User: What does a binder have to do chemically to hold a surface made of exposed strands and loops? The target is the T9SS type A sorting domain-containing protein from Parabacteroides, and the binder is a 94-residue helical minibinder.

Target sequence: AYRADDSYVVSCPITFDTLTQFPVTTVYPTMVQKNSPITVKLGMPGEASEAAVIEIYNLNGQLVEKQSTATVETTIPANMASGSYIVKVTTDSGRTTTHKIIVK

Starting binder: SIDPIFGMSRKEFERKFDKMIKRFEKNKDKLSDKRRQLLEVIKKTFEKFKKSKGKISIMQFVMNVFDGAEEFAEKNGFSEEDMDFVNHDIFNFN

In silico complex, binder last:
């Protein structure tokens, strides 16, 4: 959103979905080398100091990584076996997003 | 049994995913043309999952949704922004 008259938020970089109106959480890169960082950027703005739980599951449904975060951007080293994984990010508000990554 | 990722039974997962699909279909006029096309790809993947009689796990279904949507988007030149629909909305059951 844009406000012309006062505390203009640095930008409105978020993509609004027409149904949800929630900021988009991103997980990147989708193809990551072993031991390189997986970056989780929580959807912004409007949720200052938002915390989240980040969970990474292998294809067998086993949890291989779980971290709580209190920052907008978090990195997790990809120190797991090569393969495909699901990253589930759950914010304090209860919003959940689901992402695929591939660890090389 | 209870799926570890979504915390629900297969029957409950199917019901919630079906409800999500119907919500987007009811609101098709609010989706871009590209997202309407992605929705159709996802619906076809869901039908295969339901017809699998349990042979396709929830985890495999989730991966099939991503893989199918990514393949479709690549062939048709869709952006990562178009794909946020899959990451952000399709599996958000509330």
């Amino acid at each position: 959103a844009y406000r012309a008259d006062d505390s203009y938020v640095v930008s409105c970089p978020i993509t609004f979905d027409t149904l949800t109106q929630f900021p988009v959480t991103t997980v990147y890169p989708t193809m990551v080398q072993k031991n390189s960082p997986i970056t989780v950027k929580l959807g912004m703005p409007g949720e200052a100091s938002e915390a989240a739980v980040i969970e990474i599951y292998n294809l067998n449904g086993q949890l291989v990584e779980k971290q709580s975060t209190a920052t907008v951007e978090t990195t997790i080293p990809a120190n797991m076996a090569s393969g495909s994984y699901i990253v589930k990010v759950t914010t304090d508000s209860g919003r959940t997003t689901t992402h695929k990554i591939i660890v090389k | 049994s209870i799926d570890p990722i979504f915390g629900m039974s297969r029957k409950e997962f199917e019901r919630k995913f079906d409800k999500m699909i119907k919500r987007f279909e009811k609101n098709k006029d609010k989706l871009s043309d590209k997202r309407r096309q992605l929705l159709e790809v996802i619906k076809k993947t869901f039908e295969k999952f339901k017809k699998s009689k349990g042979k396709i796990s929830i985890m495999q279904f989730v991966m099939n949704v991503f893989d199918g949507a990514e393949e479709f988007a690549e062939k048709n030149g869709f952006s990562e922004e178009d794909m946020d629909f899959v990451n952000h909305d399709i599996f958000n059951f509330n």

Expert: It has to cover nonpolar side chains while satisfying the charges and backbone groups among them, since burying a polar group without a partner costs energy. The structures and the direction of every binding change here come from computation, with no measurement to confirm them.

User: The binder's Phe66 sits in helix 3. What does F66E do?

Expert: It is predicted to destabilize the complex. The ring lies across the target's Ile86, Thr98, His99 and Lys100. In a different pose, glutamate forms a salt bridge with Lys100 and a hydrogen bond with the target's Ser84, but leaves the other three. These polar gains probably cannot repay the lost packing, and the starting binder stays.

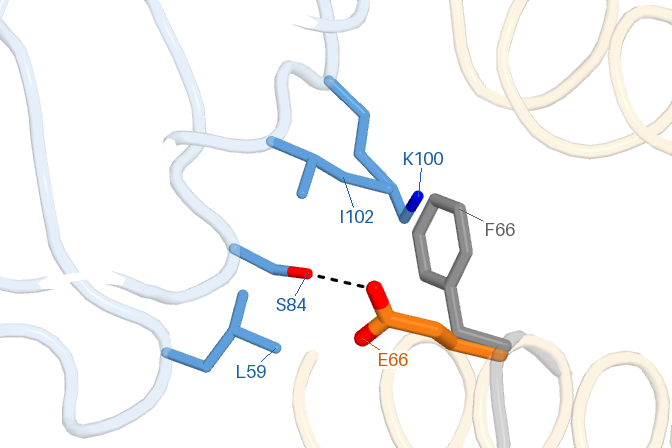
F66E near the target's Leu59, Ser84 and Lys100, with the old binder laid onto the new pose, the old side chain gray, the new one orange and target residues blue. These views use one predicted model apiece and draw its polar contacts as dashes; some don't hold up in repeat predictions, and the text doesn't count them.

User: What about K30Y+F66V+E81N?

Expert: Predicted affinity falls sharply. No reliable pose emerges, so the new contacts are unknown. Previously the binder's Lys30 touched the target's Leu19, and Glu81 had no lasting partner. Valine may be too small to replace Phe66, though this mutant cannot separate the three substitutions.

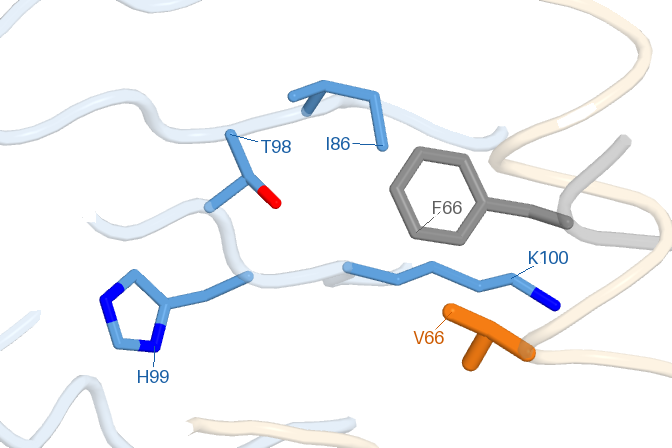
F66V with the target's Ile86, Thr98, His99 and Lys100.

User: And I5M, in the binder's N-terminal loop?

Expert: This is predicted to stabilize the complex greatly, and it becomes the best design so far. Isoleucine touches the target's Tyr57 and makes a backbone hydrogen bond to its Lys88. Methionine keeps both and also rests against the target's Ile86 and Lys88, plausibly because its unbranched chain reaches farther. As the pose shifts, the binder's Met59 picks up the target's Tyr57 and Gly61.

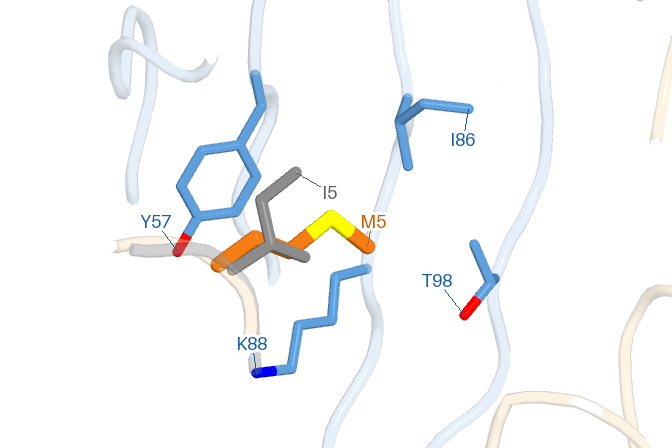
I5M beside the target's Tyr57, Ile86 and Lys88.

User: With Met5 in place, how does M59Q+H88Y fare?

Expert: Its predicted affinity is lower. In helix 4, the binder's Tyr88 keeps histidine's contact with the target's Thr97, adding Val24 and a hydrogen bond to the Thr25 backbone. However, the binder's Gln59 loses the target's Tyr57, and its Met63 and Phe66 come off the target's Ile86. Loosening this nonpolar cluster may outweigh the gains.

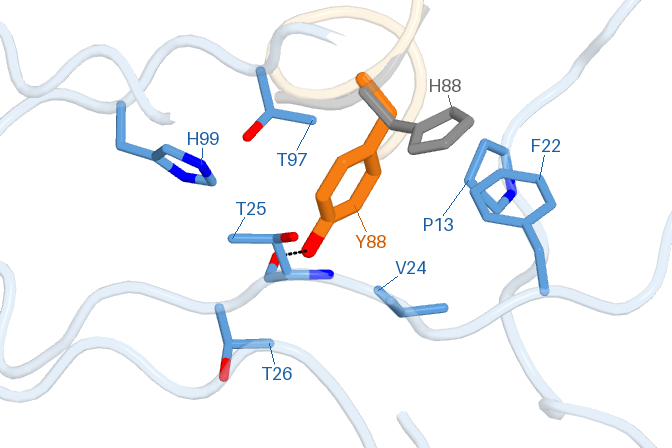
H88Y near the target's Val24, Thr25 and Thr97.

User: What happens with R23D+F24I+F85N?

Expert: The combination is predicted to be damaging. In helix 1, Asp23 loses arginine's contact with the target's Ile14, while Ile24 still meets the target's Phe16. The binder's Asn85 only grazes the target. The pose moves, and the binder's Asn87 loses its backbone pairing with the target's Thr98, so the cost may arise away from the substitutions.

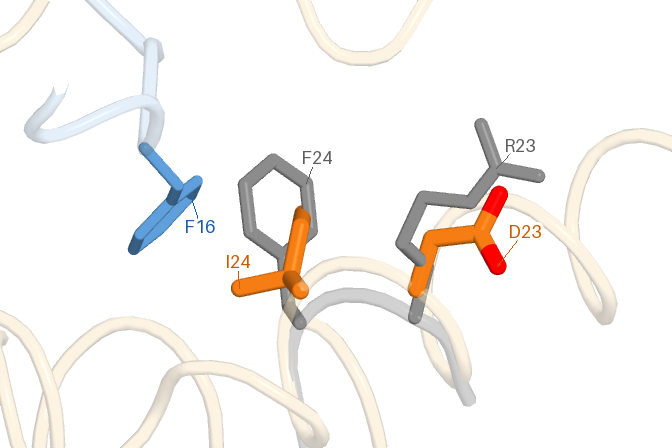
F24I and R23D with the target's Phe16, the old binder laid onto the new pose.

User: How about E81K+H88E+N92D, toward the C-terminus?

Expert: Predicted affinity rises, making this the best design so far. The binder's Glu88 keeps the target's Thr97, adds its Val24, hydrogen-bonds to the Thr25 backbone and forms a salt bridge with Arg95. Where Asn92 only brushed the target's Thr96, Asp92 bonds to that residue's backbone and also pairs with Arg95. Lys81, like the glutamate before it, has no stable partner. Two carboxylates around an arginine make a plausible explanation, although no substitution is isolated.

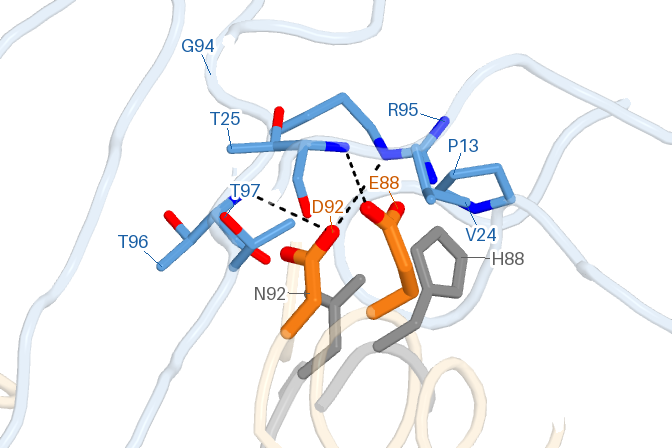
H88E and N92D with the target's Val24, Thr25, Arg95 and Thr96.

User: From that design, what does F66L+E70A+D92V give?

Expert: A large drop in predicted affinity. The binder's Leu66 retains the target's Thr98, His99 and Lys100 but misses Ile86. Ala70 gives up a salt bridge to Lys100, and Val92 loses both the Arg95 bridge and the bond to Thr96. Packing and charge pairing suffer together, so their shares are unclear.

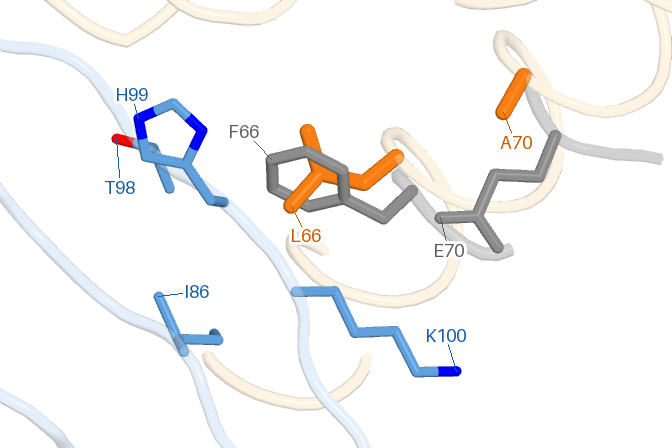
F66L and E70A facing the target's Ile86, Thr98, His99 and Lys100.

User: And R35Q+D92F?

Expert: The pair is predicted to be tolerated, with no clear gain, so it is not kept. In helix 2, Gln35 drops arginine's contact with the target's Asp17. The binder's Phe92 gives up aspartate's polar bonds but lies against the target's Lys88 and Thr96, while the binder's Asn94 reaches Arg95. New packing may offset the missing salt bridge.

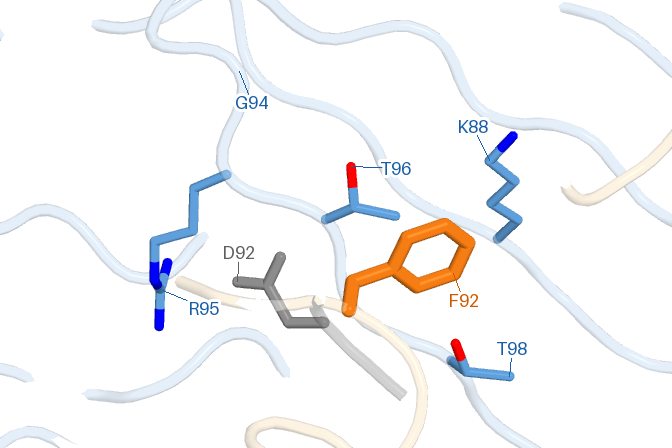
D92F near the target's Lys88, Arg95 and Thr96.

User: What is the result of S32T+E88G+D89S?

Expert: It scores below the best design so far. The binder's Gly88 loses glutamate's bonds to the target's Arg95 and Thr25, and glycine may also loosen the helix. Thr32 loses a marginal contact, while Ser89 finds the target's Thr18 backbone and Phe22. Meanwhile the binder's Asn87 loses a hydrogen bond to the target's Thr98, which again suggests weaker anchoring of helix 4.

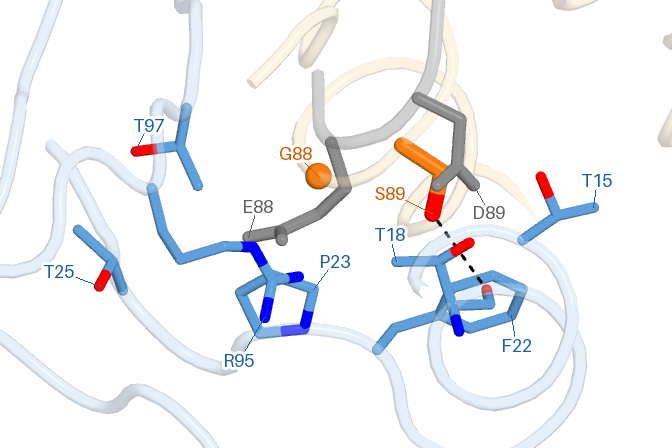
E88G and D89S among the target's Thr18, Phe22, Thr25 and Arg95.

User: Does D33E, in helix 2, change anything?

Expert: Predicted affinity is essentially unchanged. Neither acid has a consistent target contact, and the charge is conserved. The pose shifts and the binder's Glu88 leaves the target's Thr97, apparently at little cost. Asp33 stays.

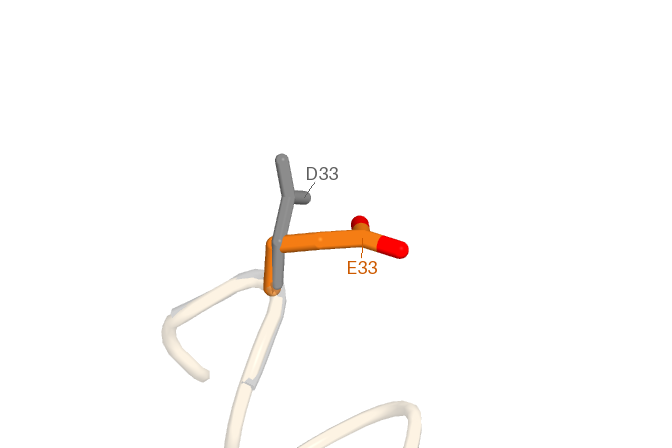
D33E, with the old binder laid onto the new pose and no target residue close enough to draw.

User: What about K81H+D84Q, in helix 4?

Expert: This scores level with the best design so far and is not adopted. The binder's His81 is as unengaged as lysine was, while Gln84 makes firmer contact than aspartate with the target's Val24. The binder's Glu88 loses its bridge to the target's Arg95, so either that bridge is dispensable or new contacts between helix 1 and the target's Ile14 compensate.

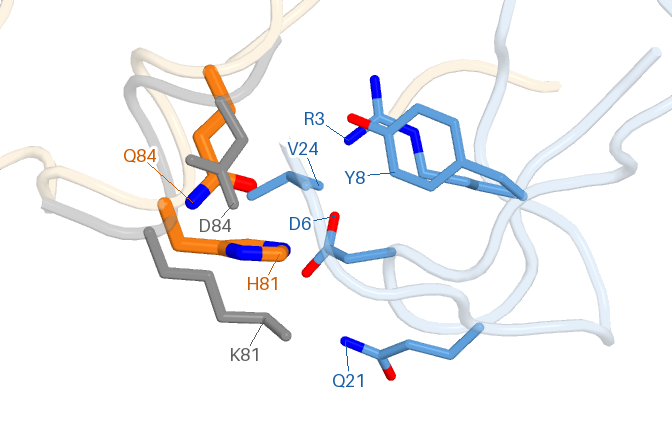
D84Q and K81H with the target's Tyr8, Gln21 and Val24.

User: M5I+D92N restores two starting residues. What follows?

Expert: Predicted affinity is much lower. The binder's Ile5 keeps the target's Tyr57 and the backbone bond to its Lys88, but cannot reach Ile86. Asn92 loses the Arg95 bridge and the Thr96 backbone bond. Given the large predicted effect of I5M alone, losing methionine probably explains much of the drop.

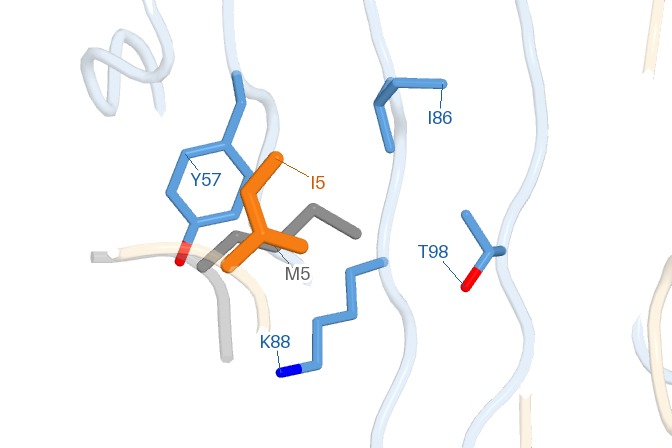
M5I beside the target's Tyr57, Ile86 and Lys88.

User: How does V62M+F93M do?

Expert: It is predicted to destabilize the complex. The binder's Val62 sits against the target's Ile86, whereas methionine meets Thr98 instead, and the binder's Met59 loses the target's Gly61. A longer chain may fit poorly in this cluster. Neither Phe93 nor Met93 holds a target contact, though an indirect effect remains possible.

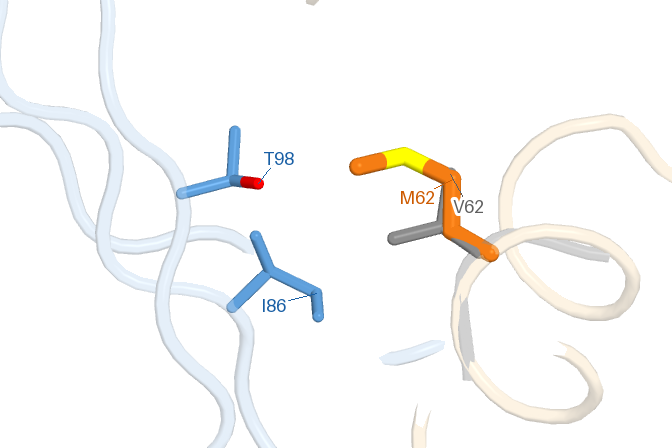
V62M with the target's Ile86 and Thr98.

User: And R23F by itself?

Expert: Predicted affinity barely moves, and the substitution is not kept. The binder's Arg23 has no regular partner in this design, while phenylalanine meets the target's Phe16. Pairing aromatic rings can help, but the contacts do not explain why it brings no gain here.

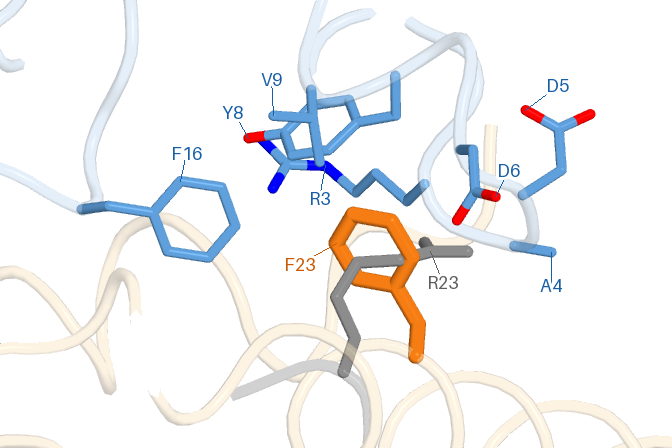
R23F near the target's Tyr8, Val9 and Phe16.

User: What does F24Y+L31I do nearby?

Expert: It is predicted to be tolerated, without displacing the best design so far. The binder's Phe24 and Leu31 both touch the target's Phe16. After a shift in pose, Tyr24 meets the target's Ile14 and Ile31 only skims Thr15. The Phe16 contacts therefore seem replaceable.

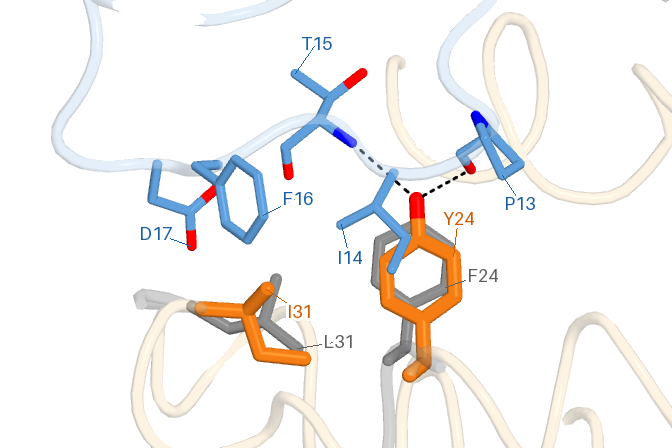
F24Y and L31I along the target's Ile14, Thr15 and Phe16.

User: Back in helix 3, what about M63L?

Expert: Predicted affinity stays about the same, so Met63 remains. Leucine preserves the contacts with the target's Leu59, Ile86 and Lys100, losing Ser84 and Tyr85. Covering the first three with a nonpolar side chain appears sufficient.

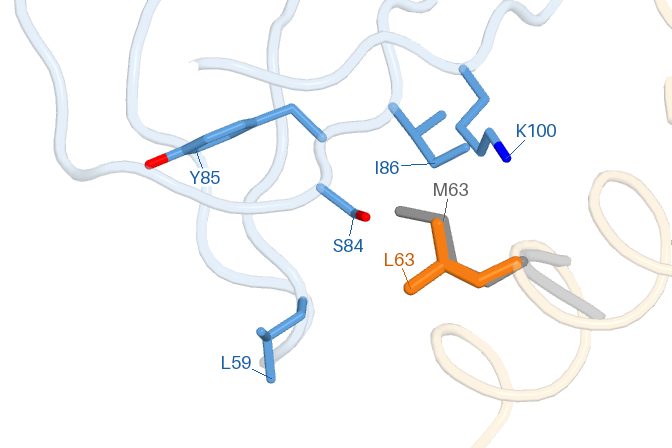
M63L with the target's Leu59, Ser84, Tyr85, Ile86 and Lys100.

User: And M59L+V86I?

Expert: Here predicted affinity falls. Leucine at binder position 59 keeps the target's Leu59, Gly61 and Ile86 but misses Tyr57, as glutamine did. At binder position 86, isoleucine loses valine's faint contact with the target's Thr98. Methionine's reach may matter, though neither replacement for it comes alone.

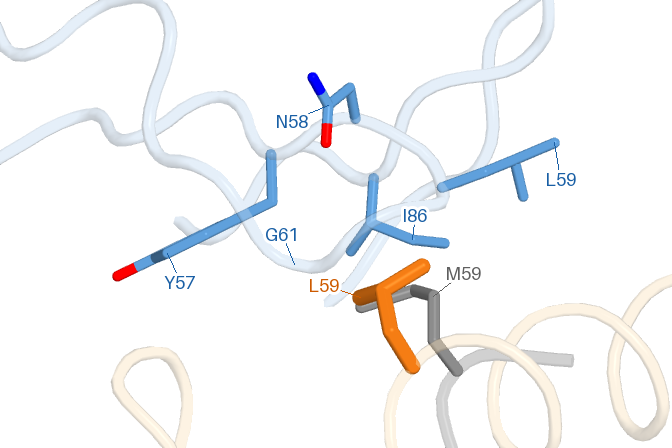
M59L facing the target's Tyr57, Leu59, Gly61 and Ile86.

User: What comes of F24H+R35Q?

Expert: This is predicted to be advantageous, and both substitutions are kept. The binder's His24 trades the target's Phe16 for Tyr8, which it both touches and hydrogen-bonds. Gln35 trades the target's Asp17 for a hydrogen bond to the Ser11 backbone. In the shifted pose, the binder's Asn27 and Lys30 also meet Tyr8, and Leu31 meets the target's Val10. The polar side chains may help seat this loop, but neither is isolated, and R35Q brought no net gain alongside D92F.

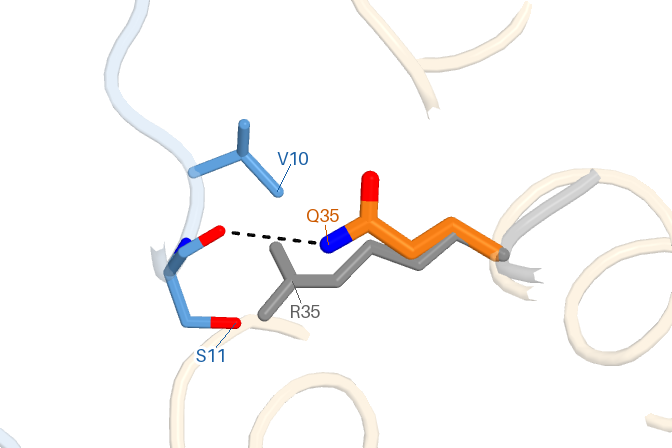
R35Q near the target's Val10 and Ser11, with the old binder laid onto the new pose.

User: Which design is best overall?

Expert: The one carrying I5M+F24H+R35Q+E81K+H88E+N92D. Its predicted affinity is far higher than the starting binder's, and its interface is modelled with confidence.

Final binder: SIDPMFGMSRKEFERKFDKMIKRHEKNKDKLSDKQRQLLEVIKKTFEKFKKSKGKISIMQFVMNVFDGAEEFAEKNGFSEKDMDFVNEDIFDFN

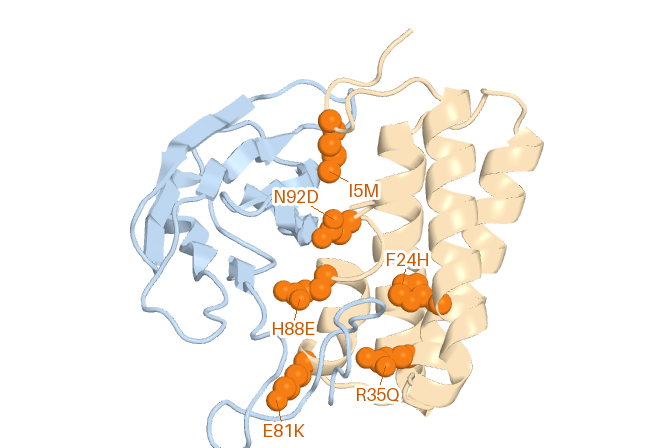
The final complex, with the target pale blue, the binder pale orange and side chains that differ from the start as orange spheres.

User: So what does this target want from a binder?

Expert: The predictions chiefly favor nonpolar coverage of the target's Tyr57, Leu59 and Ile86. On the binder, that means methionine at 5, the clearest single gain, and a large aromatic at 66. Met59 and the compact Val62 look preferable on evidence from combined substitutions, while position 63 accepts methionine or leucine.

Around that cluster, the favored design sets Asp67 and Glu70 against the target's Lys100, and Glu88 and Asp92 against its Arg95, although the Arg95 bridges appear individually replaceable. The binder's Asn87 pairs with the target's Thr98 backbone, and His24 and Gln35 supply hydrogen bonds to the target's Tyr8 and Ser11.

The predictions argue against an acid at binder position 66 and isoleucine at 5. Less directly, they disfavor smaller nonpolar residues at 66, glycine at 88, and substitutions that pull the binder off the target's Ile86 or the Thr98 backbone, even when new contacts form elsewhere.